Interviewer: A tyrosine flanked by two glycines stands out on a loop of our target, protein-L-isoaspartate O-methyltransferase.

The target sequence is: MRDEEEPLKPESPKRGGGESGWRAKRANMVERLVDEGILSSRSIIEAFLSVPRELFLPAAMRAHAYEDEPLPIGYGQTISAPHMVGIMCEALELQGGQKVLEIGCGSGYHAAITASAVGGGGTVFSVERHNRLARAAAANLAKAGIANVRVVEGDGSCGLAKEAPFDRIYVTCAAPRVPPPLVEQLKPGGILLVPVGNIFCELVRIKKDENGGGCSSERLGGCAFVPLRGKYGF

The starting minibinder is: SRAEELYEEFQEEFEEYKEIVEESKERYEAVLAEMKKFGEDEKGSPEYEMLVEIKNEIEALLLFDYGEVLELLDEYLEEKEREAQ

Predicted complex (target, then binder):
């Protein structure tokens, strides 16, 4: 839900768009997310300020890049609203140098924010089921200058065992339940975020004990995501 | 050839669009069914508003993806005319 005292007016499309114009819109969006209490961590705020969301959208959608709404990106998928990306990034408790797994790459935007927040010493592996979307996301990341995201085509509901274990795992699709492979691939002391439900879902955060013997679980609120497909999806 | 490549891209996008339509139909019907469970006094609730957002998102996805498929077909036709000259 947008926090709007007055809706942002759609801006006229700008061919090639001025870098300062985009930067101003991005700064305004970040200011609102901070004022709303959605963004609070310095590394995440800096990531949102530096990652050009407009480059992760089809041309037809770019004028709306900095509205706090999900937008269609093709292939039956959306780019998540900025506030949802912010909520998830903050809930992950990201730290520099971490190895992170994303399930559902989409446009690559959420991965770009995460990759920026963990810095060049860290890495985001992002699994995407749709081969064309995976290629488009990789192209978007390259255009945005993001070098520490690895996009992998595959069934993300099984995680990415070859690169496991991960410091952090997050899922950008609704799953019928927490996929067991994702818990297994999480390091001791790691955090997993997964939307759980079919139509109406809740964002679930799982923290694995430092000794790896148990997990704690917390529900972080209602959310809406496209369905996770695959062996442990719908 | 360039025209053949464009037509192959159109065919692939059209097949994916058909899959999106089938998946979206299932989601749309499920969302409408969930929305029917809310009485008039519950239609301001956060839960109902989330269902409305999903419904609107599905409608927007179908229109956007259809438009992209049509753009590829238009590009193919333009290339065929160019080749005929």
């Amino acid at each position: 839900m947008r926090d709007e005292e007055e809706p942002l007016k759609p801006e006229s499309p700008k061919r090639g768009g001025g870098e300062s114009g985009w930067r101003a819109k991005r700064a305004n969006m970040v200011e609102r997310l901070v004022d709303e209490g959605i963004l609070s961590s310095r590394s995440i705020i800096e990531a949102f300020l530096s990652v050009p969301r407009e480059l992760f959208l089809p041309a037809a959608m770019r004028a709306h890049a900095y509205e706090d709404e999900p937008l269609p990106i093709g292939y039956g998928q959306t780019i998540s609203a900025p506030h949802m990306v912010g909520i998830m990034c903050e809930a992950l408790e990201l730290q520099g140098g971490q190895k992170v797994l994303e399930i559902g790459c989409g446009s690559g935007y959420h991965a770009a924010i995460t990759a920026s927040a963990v810095g060049g010493g860290g890495t985001v592996f992002s699994v995407e089921r749709h081969n064309r979307l995976a290629r488009a996301a990789a192209a978007n990341l390259a255009k945005a200058g993001i070098a520490n995201v690895r996009v992998v085509e595959g069934d993300g509901s099984c995680g990415l065992a070859k690169e496991a274990p991960f410091d952090r795992i997050y899922v950008t699709c609704a799953a019928p339940r927490v996929p067991p492979p994702l818990v297994e691939q999480l390091k001791p002391g790691g955090i997993l975020l997964v939307p759980v439900g079919n139509i109406f879902c809740e964002l679930v955060r799982i923290k694995k004990d430092e000794n790896g013997g148990g997990c704690s679980s917390e529900r972080l609120g209602g959310c809406a995501f496209v369905p996770l497909r695959g062996k442990y999806g719908f | 050839s360039r025209a053949e490549e464009l037509y192959e891209e159109f065919q692939e996008e059209f097949e994916e669009y058909k899959e999106i339509v089938e998946e979206s139909k299932e989601r749309y019907e499920a969302v409408l069914a969930e929305m029917k469970k809310f009485g008039e006094d519950e239609k301001g609730s956060p839960e109902y508003e989330m269902l409305v957002e999903i419904k609107n998102e599905i409608e927007a996805l179908l229109l956007f993806d259809y438009g992209e498929v049509l753009e590829l077909l238009d590009e193919y036709l333009e290339e065929k005319e160019r080749e005929a000259q």

How do they meet?

Designer: The binder's first helix lies against that tyrosine, Tyr75, while its second runs from the target's Phe200 to the strand around Ile73. Every structure and outcome here is a model's prediction, with nothing measured experimentally.

Interviewer: What happens with I20E and F64E together?

Designer: The pair is expected to hurt badly. Binder Ile20 rests on target Tyr75 and Gly76, and binder Phe64 on Pro58, Met61, Pro72, Ile73 and Gly74. With glutamates, no reliable complex emerges. Burying charge is probably costly, though neither substitution is isolated.

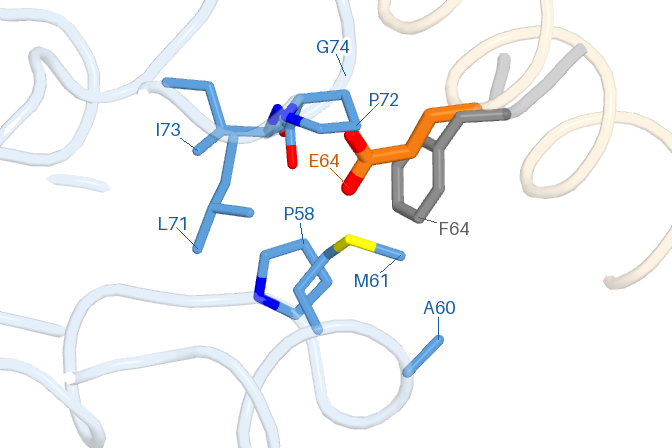
F64E overlaid on the earlier pose near target Pro58, Met61 and Ile73, with the old side chain gray, the new orange and target residues blue. Dashes in these pictures mark polar contacts in a single prediction; the text counts only contacts that most of the models share.

Interviewer: And A60R, on the second helix?

Designer: It ranks far better and becomes the working design. Alanine makes no consistent contact, whereas arginine reaches target Glu69 for a salt bridge, the likely source of the gain. Binder Tyr17 also settles against target Tyr75, although a few contacts elsewhere disappear.

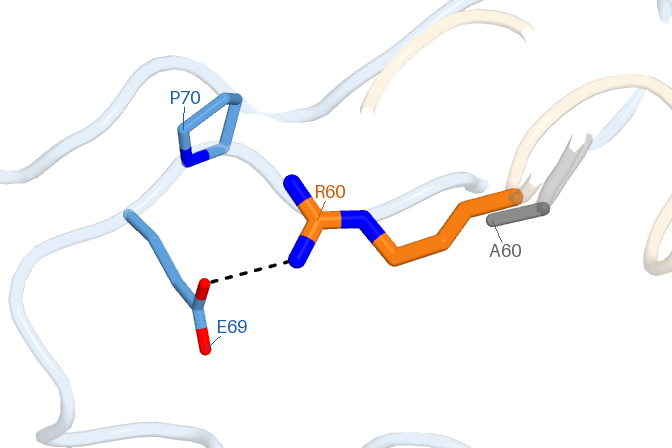
A60R with target Glu69 and Pro70.

Interviewer: What about I54V?

Designer: It is predicted to be harmless, without improving anything, so isoleucine stays. Binder Ile54 leans on target Ile199 and Ala224, while the shorter valine only grazes Ala224. That extra packing seems to matter little.

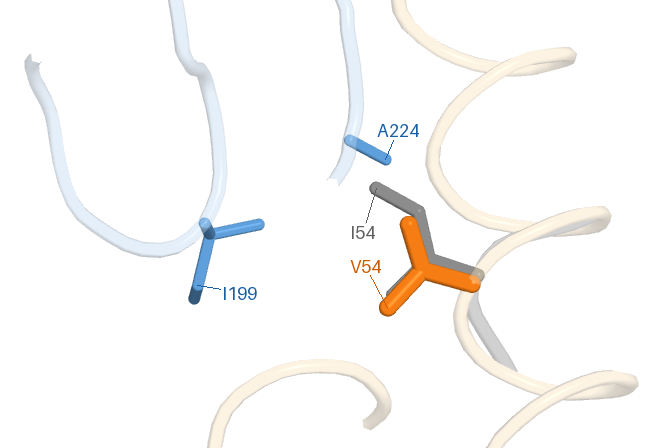
I54V with target Ile199 and Ala224.

Interviewer: How does D65L fare?

Designer: This candidate is much less likely to bind, by the model. Binder Asp65 hydrogen-bonds to the backbone of target Tyr75 and Gly76. Leucine's side chain cannot, which plausibly explains why the model finds no dependable placement.

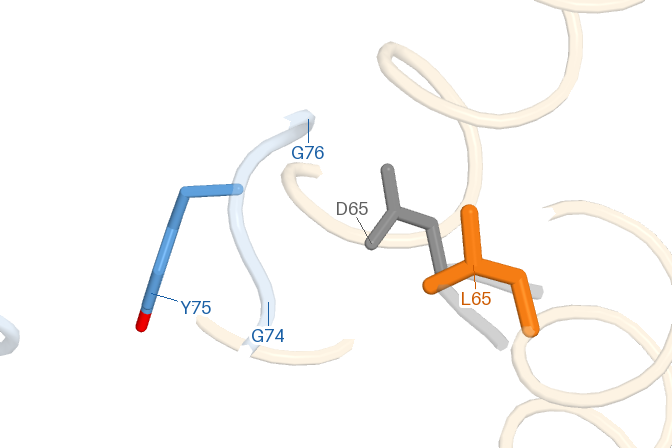
D65L overlaid on the earlier pose beside target Gly74, Tyr75 and Gly76.

Interviewer: Suppose we combine E34Q and F64M?

Designer: That ranks far worse, and the pose becomes uncertain. Binder Glu34 only brushes target Phe200, while Phe64 covers the patch around target Met61 and Pro72. Flexible methionine may replace a flat ring poorly, but the two substitutions cannot be separated.

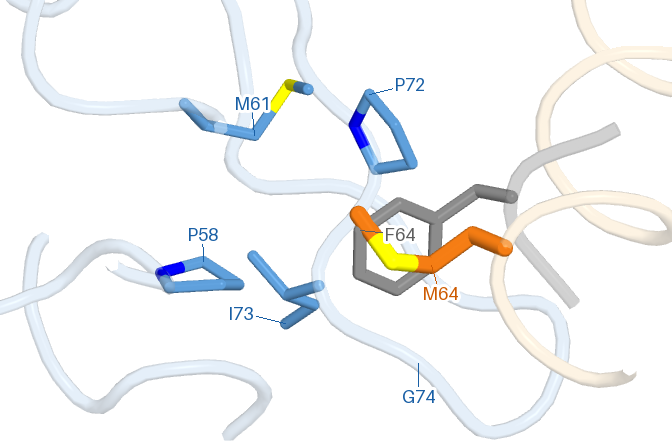
F64M with target Pro58, Met61, Pro72, Ile73 and Gly74.

Interviewer: What does R60N do?

Designer: The modelled interaction gets much weaker. The salt bridge to target Glu69 goes, and asparagine finds no lasting partner. Like alanine, it is short and neutral, suggesting this position needs reach and positive charge. Arg60 stays.

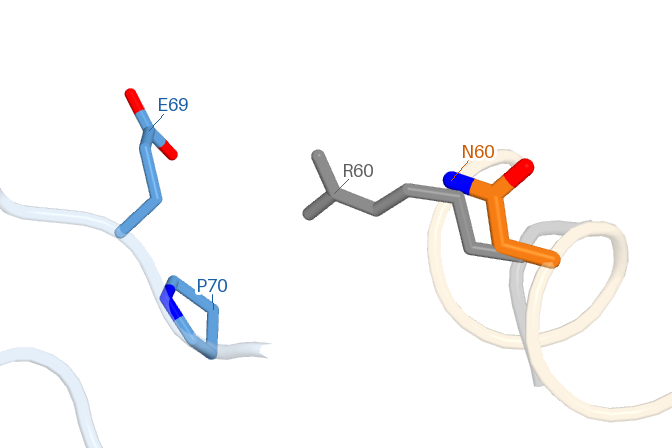
R60N with target Glu69 and Pro70.

Interviewer: And R27F, on the first helix?

Designer: It is expected to hurt. Binder Arg27 lies against target Pro227, and phenylalanine keeps that contact while adding Ile199. The added packing brings no overall benefit, and the contacts don't clearly explain the loss.

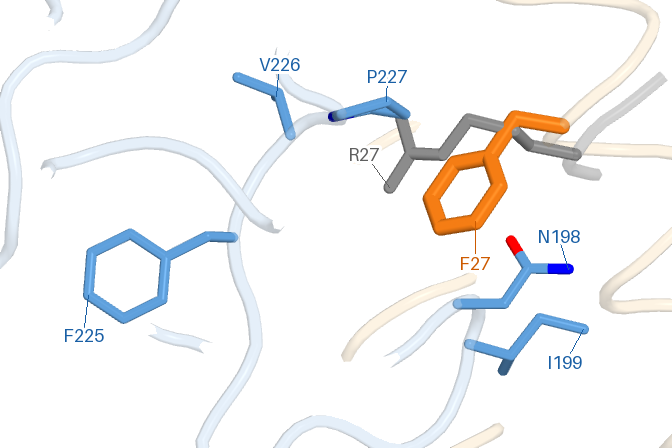
R27F with target Ile199, Phe225 and Pro227.

Interviewer: What comes of E47D?

Designer: The ranking hardly moves, so glutamate remains. Binder Glu47 skims target Phe200, and the shorter aspartate sits more fully against it with the same charge.

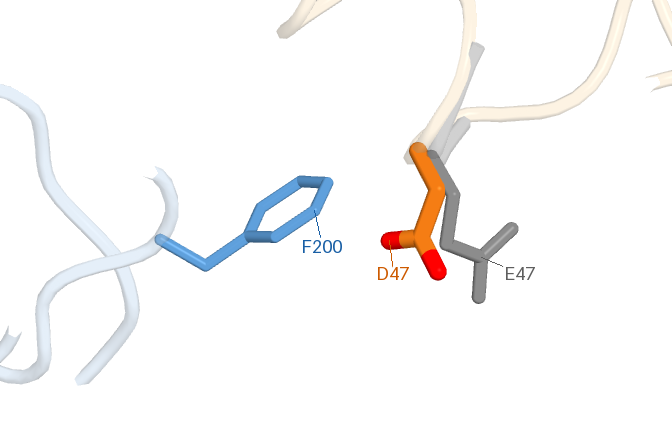
E47D with target Phe200.

Interviewer: And E47W?

Designer: That is predicted to be very harmful. Glutamate's light touch on target Phe200 gives way to a complex the model cannot place reliably. Two aromatic rings might seem natural partners, but tryptophan may be too bulky here.

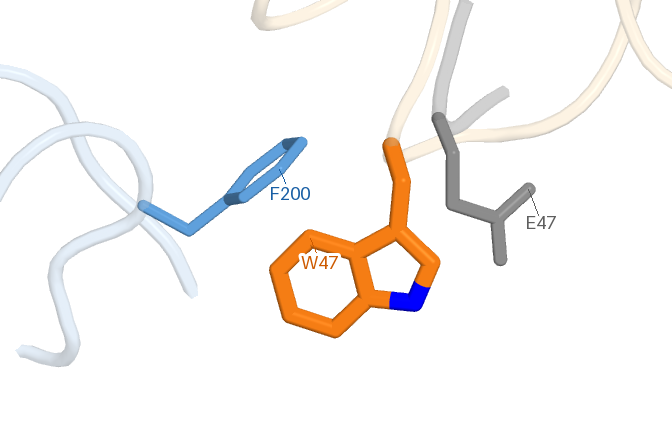
E47W overlaid on the earlier pose beside target Phe200.

Interviewer: How about Y17W?

Designer: It ranks worse. Binder Tyr17 nestles against target Tyr75 and hydrogen-bonds to its backbone, while tryptophan holds no consistent contact. The larger ring lacks the hydroxyl and presumably fits this loop less well.

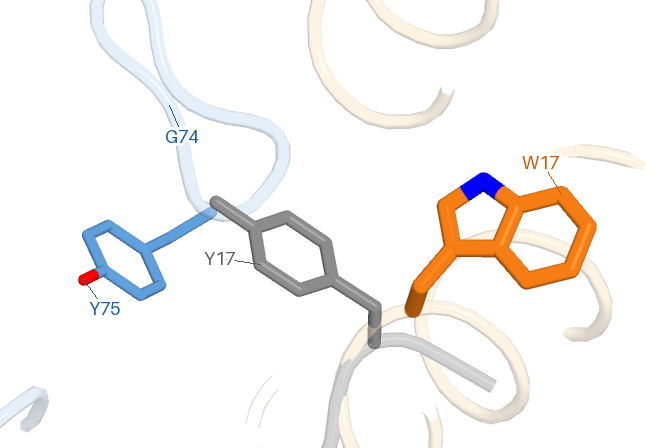
Y17W with target Gly74 and Tyr75.

Interviewer: What do I20S and L61I do together?

Designer: They are expected to help, and both join Arg60 in the working design. Binder Ile20 touches target Tyr75 and His130; serine stays against Tyr75 and adds a hydrogen bond to its backbone. Binder Leu61 contacts target Pro72, Gly76, Gln77 and Thr78, of which isoleucine keeps Gly76 and Thr78.

Salt bridges also form from binder Glu16 to target Arg132 and binder Glu23 to target Arg129, while binder Glu9 loses its bridge to Arg132. The first helix may sit better, but neither substitution can take sole credit.

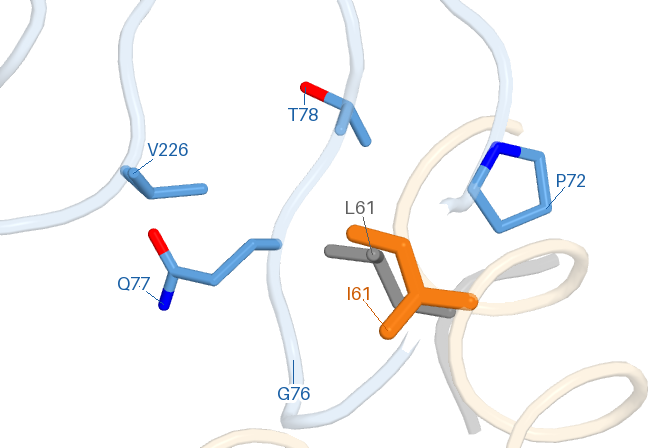
L61I with target Pro72, Gly76, Gln77 and Thr78.

Interviewer: What about E22A?

Designer: It is predicted to be neutral and isn't carried forward. Neither glutamate nor alanine at this first-helix position holds a contact with the target, so little is at stake.

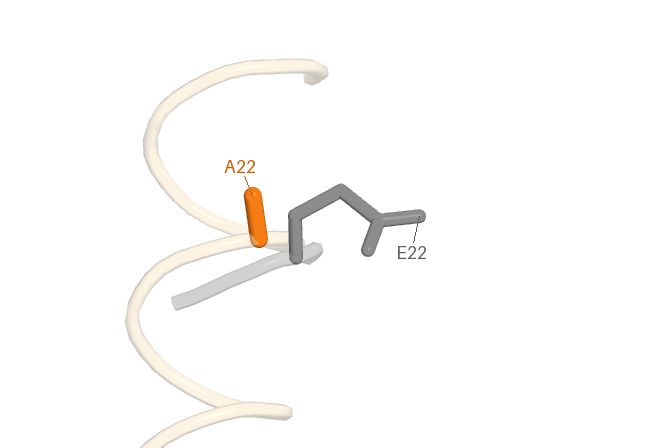
E22A, with no target residue close enough to be drawn.

Interviewer: And M50E?

Designer: By the model, binding becomes far less likely. Binder Met50 rests on target Phe200, and with glutamate no trustworthy pose remains. A charged group probably cannot stand in for that hydrophobic contact.

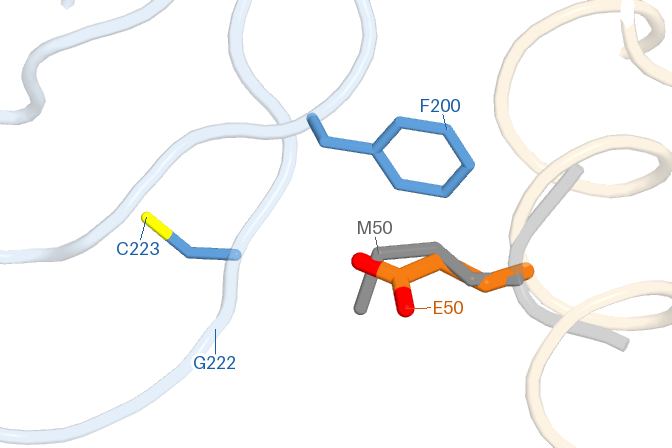
M50E overlaid on the earlier pose near target Phe200, Gly222 and Cys223.

Interviewer: What if E47R accompanies M50E?

Designer: This candidate ranks far worse than the working design. Binder Glu47 and Met50 both contact target Phe200, and replacing them leaves the placement unresolved. M50E does that alone, so we learn only that arginine offers no rescue.

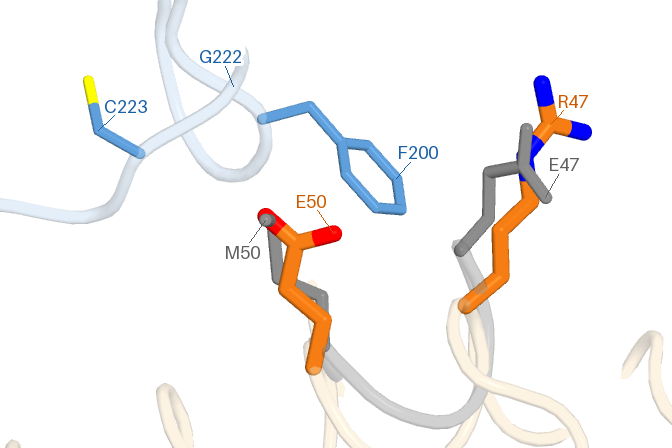
E47R and M50E overlaid on the earlier pose near target Phe200, Gly222 and Cys223.

Interviewer: How does E47Q compare?

Designer: The modelled interaction is essentially unchanged, and Glu47 stays. Glutamine lies against target Phe200 as glutamate does, so the negative charge appears dispensable.

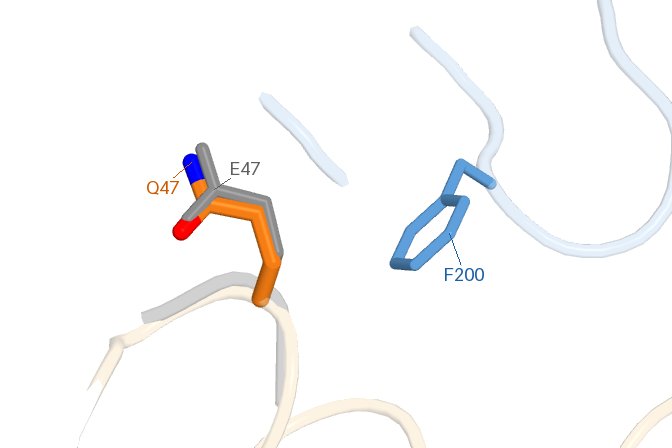
E47Q with target Phe200.

Interviewer: And E29A with A30M?

Designer: Together they are predicted to do serious harm, leaving no credible pose. Binder Glu29 has no regular target partner, and Ala30 just reaches target Ile199. Methionine might crowd that spot, though an effect of E29A cannot be excluded.

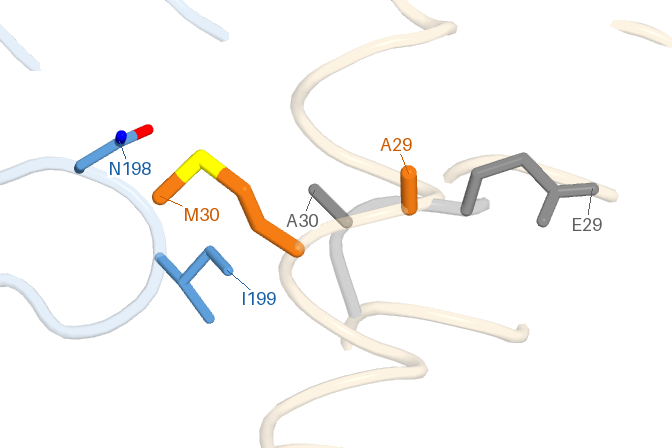
E29A and A30M overlaid on the earlier pose near target Asn198 and Ile199.

Interviewer: Which design comes out best overall?

Designer: The one carrying A60R, I20S and L61I. It ranks far better than the start, with a confidently predicted interface.

Its sequence is: SRAEELYEEFQEEFEEYKESVEESKERYEAVLAEMKKFGEDEKGSPEYEMLVEIKNEIERILLFDYGEVLELLDEYLEEKEREAQ

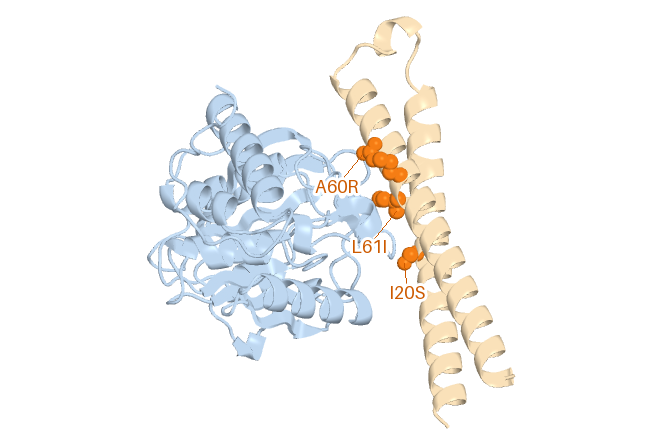
The final complex, with the target pale blue, the binder pale orange and side chains that differ from the start as orange spheres.

Interviewer: What does this target want from a binder?

Designer: The predictions favor polar partners for the backbone of the target's Tyr75 loop: binder Asp65 and, with Ile61 alongside in the design, Ser20. Tyrosine suits binder position 17 better than tryptophan. They also favor arginine at 60, although its bridge to target Glu69 is not a steady contact in the final model.

Hydrophobic packing comes from binder Met50 on target Phe200 and binder Phe64 on the patch around Pro72, though Phe64 is never replaced alone. First-helix glutamates at 12, 13, 16 and 23 meet the target's Arg132 and Arg129.

On the binder, position 47 accepts modest polar side chains, 54 accepts valine and 22 accepts alanine. The predictions argue against a negative charge at 50, leucine at 65, short neutral residues at 60, phenylalanine at 27 and tryptophan at 47, and more tentatively against enlarging Ala30.